Substitutions in an antibody Fv modelled against the antitoxin HicB

A leucine near the amino terminus of the antitoxin HicB from Sanguibacter stood out in the starting model, where both chains of an antibody Fv closed around it. The structures and binding changes described here all came from computer prediction, with nothing measured at the bench.

Target sequence: MTLYTADAVRDGRWWLLTVDGVGATQSRSLKDAPDAVRGLVSAMQDVDPSTVEVTIHPQIGTDLLEHVEAARESVVRAARLQADAAAQSRAAARELLSIGLTGKDIATILDVSPQRVSQLLAS

Starting Fv: VH: EVQLLESGGGLVRPGGSLRLSCAASEFAFDQRWMVWVRQAPGKGLEWVSAINEKGNNTYYADSVKSRFTISRDNSKNTLYLQMNSLRAEDTAVYYCARAGLGNPRHFSLWGRGTLVTVSS VL: QSVLTQPPSVSAAPGQKVAVSCSGSSSNIGVNKVSWYQQLPGTAPKLLIYDNNKRPSGIPDRFSGSKSGTSATLGITGLQTGDEADYYCGTWDSSLNGKVFGGGTRLTVL

Folding the sequences together gives this model.
């Protein structure tokens, strides 16, 4: 595999795709951009398209790109916190059960529904 | 914290093998290219290997081709480097790094490194 | 023996400015974008400049980058003692299908 990177710049209704040292092409969407660039590279470099790896780098500005990255990181962090909270609740429910409390009492102590307690203990 | 943590370094004899791990946290690991960069004691940076988001395309420096294998487990958010047929010149601190968003050619986040010593 | 050539050292007084050069070839700097990394003593490298002249968030504007032909330059103004570090240029090399670095430049702030 040979790696090529294309800069994608919005130009009207098209993305202009530039590969340094190879050439330029265009696509209507970023989703279609890798195939368009692969076609450009295979033609200009006279290589089999199956040997070409393409990455698309949207030129949307440093500030916006960093905001997008921060948003993606926040989603990952939120999912991890949700999983950690579920694990802690499960451990607490199991410990309360082990000292003889009923599911009703566990629900009151954890401030969750009895249905949720059943889910925590079953997992 | 968004971070990378390498482990698995140590002392190994020439011809031996070692497997490095890099644990990633708090970013979408499966959306980023990952790389290994090494630095011999008192020397500069040397790029070792890179792997794409899915792990199906890999890239190696000529100095390590056929001896080293980069891999990733996206379900564990972990990057690996299997090092075989180790030589004295492979002695270095090995850094795990995350490539830029949409651009595998610059490295935006680095781990603290793990030392590999290859000595008789 | 680095693919990219950097001076081994540069120095200047606090408050002054320096330039760190990086010389390559048509298969690397000539056709690919340059990044710069700062390595403070005893620490991991940190991205300082990417895409020739862009700064990540948190990098002050006294750090700048440029590229002309097959050469690149890192500029540092308003030098501080905390800037003492090794500085590496890096770029993709199309003929090697891989990343290459310069040998590094040690900056001393006197």
């Amino acid at each position: 595999m040979t790696l090529y990177t294309a800069d994608a710049v919005r130009d009207g209704r098209w993305w202009l795709l530039t590969v340094d040292g190879v050439g330029a092409t265009q696509s209507r969407s970023l989703k279609d951009a890798p195939d368009a660039v692969r076609g450009l590279v295979s033609a200009m470099q006279d290589v089999d398209p199956s040997t070409v790896e393409v990455t698309i780098h949207p030129q949307i500005g440093t500030d916006l790109l960093e905001h997008v990255e921060a948003a993606r990181e926040s989603v990952v962090r939120a999912a991890r916190l949700q999983a950690d909270a579920a694990a802690q609740s499960r451990a607490a429910a199991r410990e309360l059960l082990s000292i003889g409390l009923t599911g009703k009492d566990i629900a009151t102590i954890l401030d969750v529904s009895p249905q949720r307690v059943s889910q925590l203990l079953a997992s | 914290e968004v971070q990378l943590l390498e482990s698995g370094g140590g002392l190994v004899r020439p011809g031996g093998s070692l497997r490095l791990s890099c644990a990633a946290s708090e970013f979408a690991f499966d959306q980023r290219w990952m790389v290994w960069v090494r630095q011999a004691p008192g020397k500069g940076l040397e790029w070792v290997s890179a792997i794409n988001e899915k792990g199906n395309n890999t890239y190696y420096a000529d100095s390590v081709k056929s001896r080293f294998t980069i891999s990733r487990d996206n379900s564990k958010n972990t990057l690996y480097l299997q090092m075989n047929s180790l030589r004295a010149e492979d002695t270095a601190v090995y850094y795990c790094a995350r490539a830029g968003l949409g651009n595998p050619r610059h490295f935006s986040l680095w781990g603290r490194g793990t030392l590999v010593t290859v000595s008789s | 023996q680095s693919v990219l050539t950097q001076p081994p050292s540069v120095s200047a007084a606090p408050g002054q400015k320096v330039a760190v050069s990086c010389s390559g070839s048509s298969s690397n700097i000539g056709v690919n974008k340059v990044s710069w990394y700062q390595q403070l003593p005893g620490t991991a490298p940190k991205l300082l400049i990417y895409d020739n002249n862009k700064r990540p968030s948190g990098i002050p504007d006294r750090f700048s980058g440029s590229k002309s032909g097959t050469s690149a330059t890192l500029g540092i103004t308003g030098l501080q003692t905390g800037d003492e570090a090794d500085y590496y240029c890096g770029t993709w090399d199309s003929s090697l299908n891989g990343k290459v670095f310069g040998g590094g430049t040690r900056l001393t702030v006197l």

That leucine, L3, lay on a strand surface with target E53, T55 and H57. The site continued onto a helix carrying L65, the acidic E66, E69 and E73, and the basic R72, R77 and R80. Antibody residues are marked VH or VL and numbered sequentially along each chain. Each mutant was made from the best design so far and compared with it.

1. VH W33→L, R98→S, L101→V and N103→G together ranked far worse. In CDR-H1, W33 had rested against target L3, E53 and T55. In CDR-H3, R98 had formed salt bridges with target E69 and E73, L101 had met L65 and R72, and N103 had met H57. The mutant could not be placed reliably on the target. Every side chain had shrunk and a charge was gone, but the cost of each was not separable.

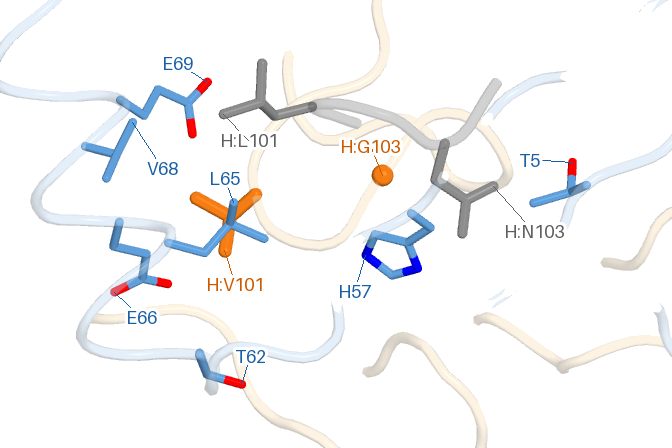
VH L101→V and N103→G laid onto the earlier pose, with old side chains in gray, new ones in orange and target residues, including H57, L65 and E69, in blue. The close-ups each come from a single predicted structure, whose polar contacts are dashed; a bond that most other predictions lack is treated as absent in the text.

2. VH E26→T with P104→K was predicted to diminish binding sharply. E26 in CDR-H1 had paired with target R77, and P104 in CDR-H3 had lain against L3 and T55. No dependable complex emerged. Threonine cannot form the salt bridge, and lysine brought a charge to a partly nonpolar patch, so either could have been responsible.

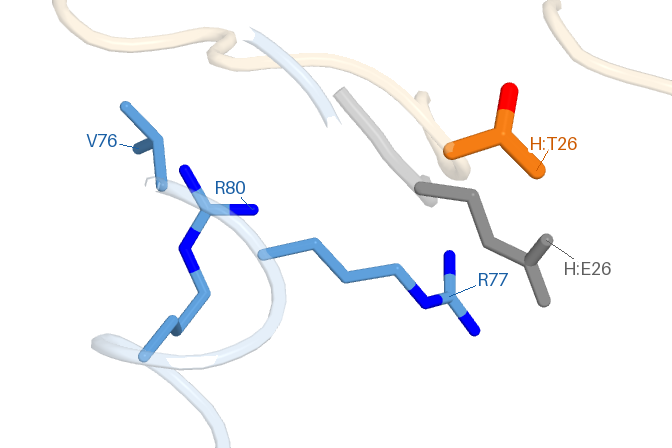
VH E26→T beside target V76, R77 and R80.

3. VH Y59→E with L101→V was computed to be strongly unfavorable. Y59 in CDR-H2 had covered target M1, L3 and E53 while hydrogen bonding to E53. Glutamate would set one acid beside another, and valine would have less reach toward the target helix. The binding mode became uncertain, leaving both explanations open.

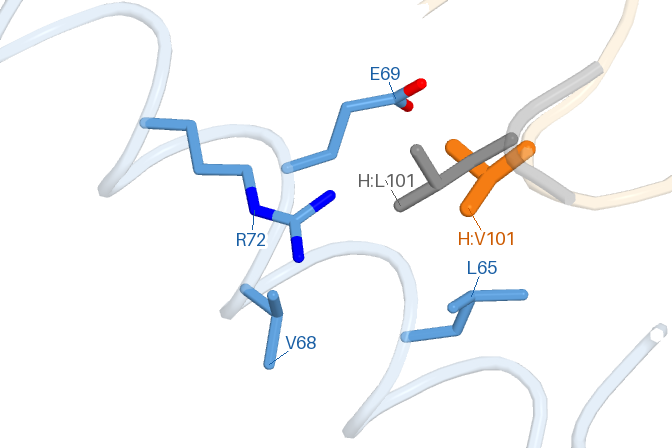
VH L101→V near target L65, V68, E69 and R72.

4. The mutant carrying VH E26→S and P104→L with VL Y50→M and S57→T ranked much worse. It gave up the acid facing target R77, the proline over L3 and T55, and the framework hydroxyl that had bonded to T62. VL S57 in CDR-L2 had bonded to target E66 through the backbone, which threonine might have preserved, but the model was too uncertain to show it.

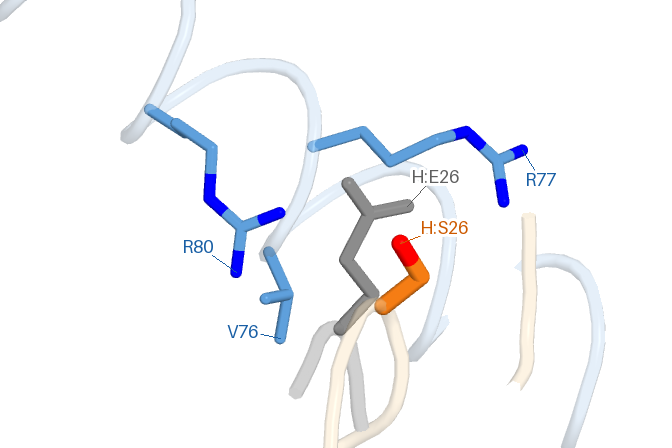
VH E26→S beside target V76, R77 and R80.

5. VH R32→N alone was predicted to diminish binding greatly. This CDR-H1 arginine had formed a salt bridge with target E69, and without it the Fv found no well-defined position. Asparagine is shorter and neutral, which suggested that a long, positive side chain helped anchor the Fv to the acidic part of the helix.

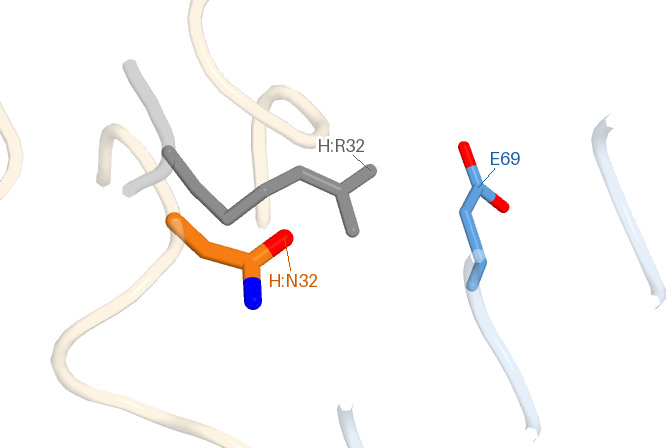
VH R32→N and target E69.

6. VH Y59→N ranked far worse. Asparagine can hydrogen bond, but it lacks the broad ring that had covered target M1 and L3 and probably the length to reach E53. With no trustworthy arrangement to inspect, the inference was that a polar group alone could not replace this tyrosine.

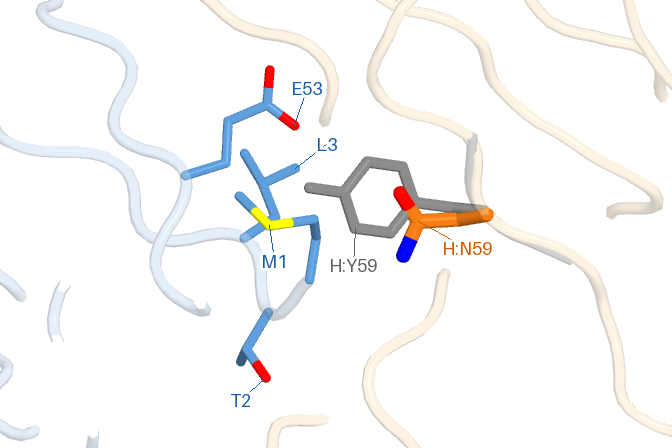
VH Y59→N laid onto the earlier pose, with target M1, T2, L3 and E53.

7. VH Y59→H was computed to be highly unfavorable, and the docking was again unresolved. Histidine offered both an aromatic ring and hydrogen bonding, but it is smaller and more polar than tyrosine. The position seemed to need the full span of a phenol to cover target L3 and bond to E53 at once.

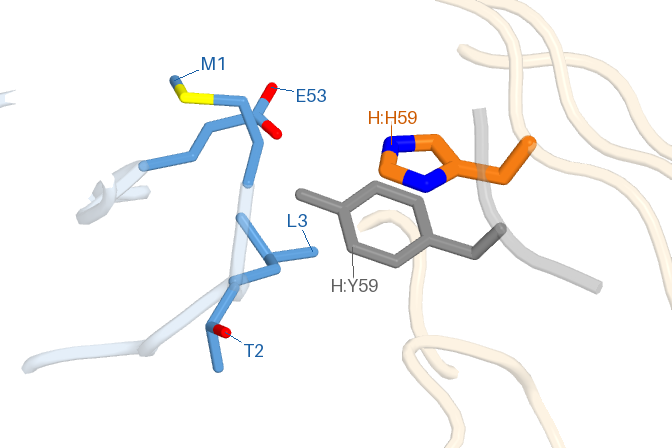
VH Y59→H among target M1, T2, L3 and E53.

8. VH N103→Y with R105→K, both in CDR-H3, ranked much worse. N103 had sat against target H57, and R105 had donated a hydrogen bond to the backbone of L3. The prediction settled on no clear complex. Tyrosine may have been too bulky beside H57, while lysine kept both a positive charge and a donor, but neither substitution was tested alone.

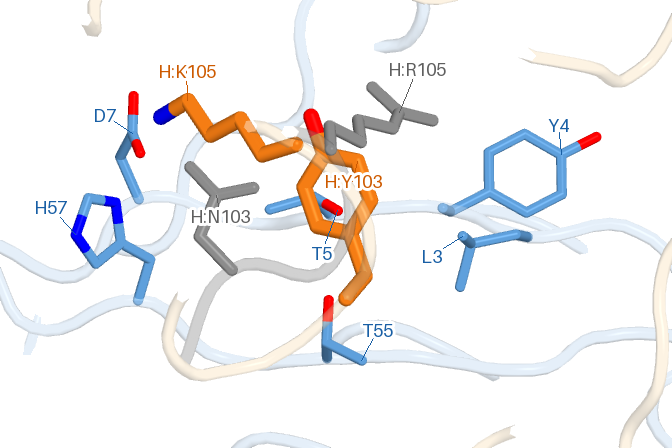
VH N103→Y and R105→K laid onto the earlier pose, near target L3, T5, T55 and H57.

9. VH W33→F was predicted to boost binding. Phenylalanine met target L3, E53 and T55 just as tryptophan had, so the smaller ring evidently sufficed. The contacts did not explain the gain, particularly as VH E53 now lay close to the like-charged target E53. This mutant became the best design so far.

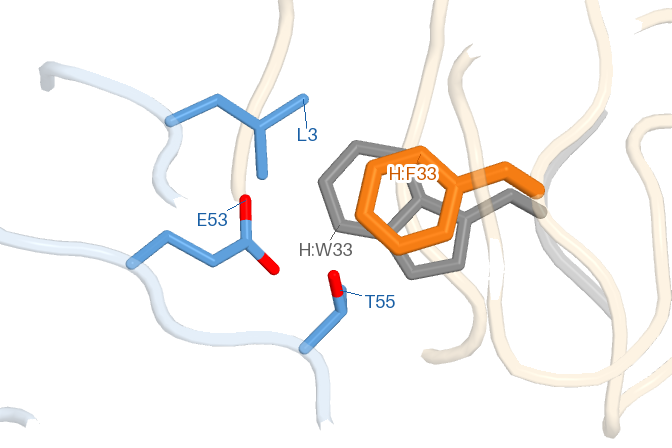
VH W33→F against target L3, E53 and T55.

10. VH F33→T with G102→L was computed to be very unfavorable. Threonine removed the ring over target L3, E53 and T55, while leucine added bulk in CDR-H3, where glycine had only grazed T55, I56 and H57. The mutant had no convincing placement. Losing the aromatic surface was a plausible cause, though the pairing left that unproven.

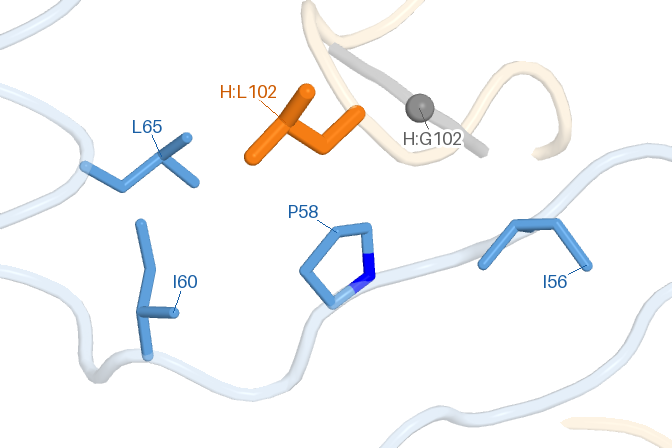
VH G102→L near target I56, P58, I60 and L65.

11. VH G102→F with VL G98→A ranked better. Where glycine had offered almost no surface, phenylalanine fitted against target H57, P58, L65 and R72, spanning strand and helix. VL A98 in CDR-L3, like the glycine before it, made no lasting contact, so the ring was the likelier source of the gain, although it was not isolated. Elsewhere, VH R98 gained a salt bridge to target E69, while VH F33 drew away from T55, VH E26 stopped resting against R77, and VL Y50 lost its bond to T62. Both substitutions were carried forward.

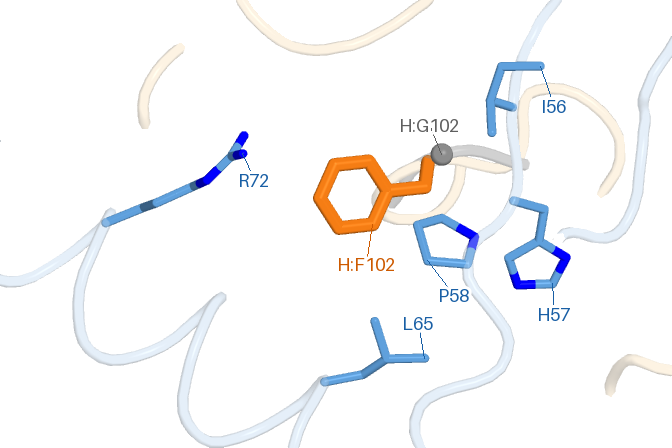
VH G102→F among target I56, H57, P58, L65 and R72.

12. VH R32→K, Y59→L and P104→F with VL Y50→V were predicted to diminish binding severely. Lysine kept the charge facing target E69 but changed its reach, leucine could not make the tyrosine's bond to E53, and phenylalanine may have crowded L3 and T55. VL Y50 had by then only brushed T62. No reliable structure resulted, and the substitution at VH 59 was just one of the possible causes.

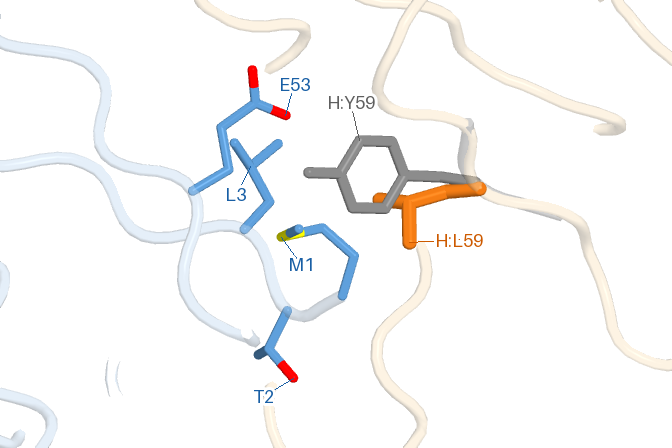
VH Y59→L laid onto the earlier pose, with target M1, T2, L3 and E53.

13. VH A28→Q, N103→E and P104→T with VL R55→Y left the ranking essentially unchanged. Q28 in CDR-H1, replacing an alanine that had skimmed target V76, lay along R72 and hydrogen bonded to it, but VH Q31 lost those same interactions. E103 added a hydrogen bond to target H57, and T104 kept the proline's contacts with L3 and T55. VL Y55 in CDR-L2 stayed at the fringe near T62, and VH E26 lost its salt bridge to R77. Gains and losses may have cancelled, and the substitutions were not kept.

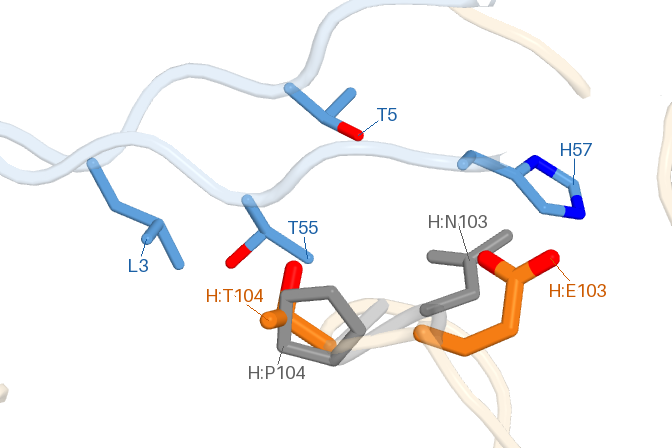
VH P104→T and N103→E with target L3, T5, T55 and H57.

14. VH N52→M with VL Y50→I, P56→G and N97→M ranked far worse. M52 in CDR-H2 still touched target E53 but lost the hydrogen bond. M97 in CDR-L3 still touched T2 but lost the bonds to the backbone of M1 and L3. VL I50 and G56 gave up faint contacts with T62 and E66. A new salt bridge from VH R105 to target D7 was among the shifts elsewhere. The pattern suggested that methionine could fill space but could not replace the asparagine amides.

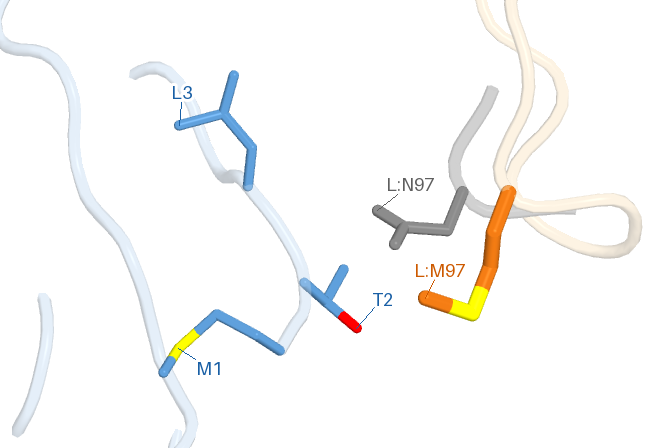
VL N97→M beside target M1, T2 and L3.

15. VH F102→L with VL P56→M was computed to be unfavorable. Leucine kept the contact with target P58 but fell short of H57, L65 and R72, consistent with a need for the larger, flat ring. VL M56 in CDR-L2 lost the proline's slight contact with E66, and neighboring VL S57 lost its backbone bond to that residue, so VL may have shared in the decline.

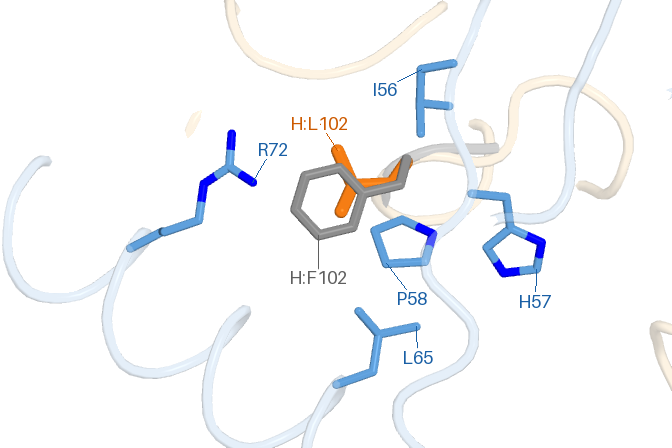
VH F102→L among target I56, H57, P58, L65 and R72.

16. VH Y59→V was predicted to diminish binding markedly. Tyrosine had covered target M1, T2 and L3 and bonded to E53, whereas valine scarcely reached M1. VH N52 also lost its hold on target E53, suggesting that the tyrosine supported the surrounding CDR-H2 contacts. New hydrogen bonds from VL to target Q59 and T62 did not compensate.

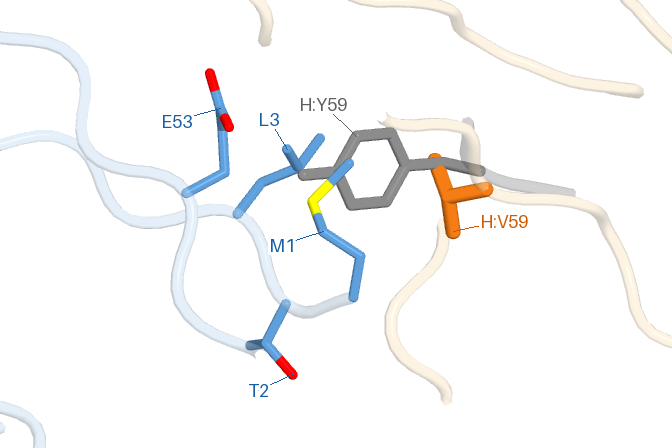
VH Y59→V with target M1, T2, L3 and E53.

17. VH N103→S and R105→K with VL Y50→H and R55→E ranked better. S103 hydrogen bonded to target H57, which asparagine had merely leaned against. K105 kept the bond to the backbone of L3 and traded contact with T5 for contact with L3 itself. VL H50 and E55 remained peripheral, near T62 and, for E55, E66. No substitution could be credited alone, but the tolerance of lysine here pointed to VH Y103 as the likelier problem in mutant 8. All were kept.

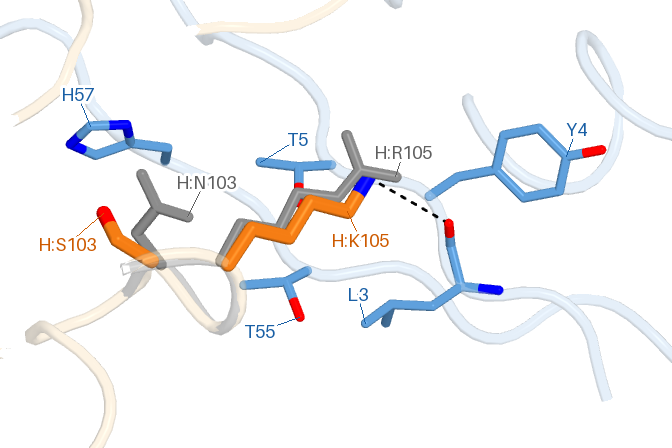
VH R105→K and N103→S with target L3, Y4, T5, T55 and H57.

Mutant 17 was the best design overall. It carried VH W33→F, G102→F, N103→S and R105→K with VL Y50→H, R55→E and G98→A. It ranked far better than the starting Fv, and its interface was predicted with confidence.

Final Fv: VH: EVQLLESGGGLVRPGGSLRLSCAASEFAFDQRFMVWVRQAPGKGLEWVSAINEKGNNTYYADSVKSRFTISRDNSKNTLYLQMNSLRAEDTAVYYCARAGLFSPKHFSLWGRGTLVTVSS VL: QSVLTQPPSVSAAPGQKVAVSCSGSSSNIGVNKVSWYQQLPGTAPKLLIHDNNKEPSGIPDRFSGSKSGTSATLGITGLQTGDEADYYCGTWDSSLNAKVFGGGTRLTVL

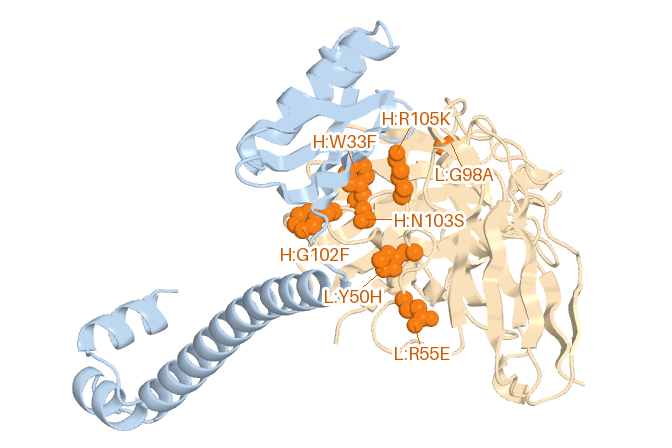
The whole final complex, with the target in pale blue, the Fv in pale orange and side chains that differ from the start as orange spheres.

On the target's strands, the predictions favored aromatic cover for L3 and hydrogen bonds to E53 and the exposed amino-terminal backbone. Tyrosine at VH 59 supplied both cover and a bond, and every mutant that replaced it ranked far worse. Phenylalanine was preferred to tryptophan at VH 33, with VL W92 also against L3. The best models kept asparagines at VH 52, VH 57 and VL 97, and a basic donor at VH 105. Serine suited VH 103 beside target H57, and VH 104 accommodated compact proline or threonine.

Toward the helix, the predictions favored phenylalanine at VH 102, filling the space among target H57, P58, L65 and R72, and arginine at VH 32, facing E69. The final model also matched VH R98 with target E69 and E73, VH E26 with R80, and VL K33 with D7 on the strands. The clearest changes to avoid were replacing VH Y59 and shortening VH R32 to a neutral residue. On weaker evidence from combined substitutions, the predictions also disfavored nonaromatic residues at VH 33 and 102, a bulky ring at VH 103, large side chains at VH 104, and methionine in place of the hydrogen-bonding asparagines.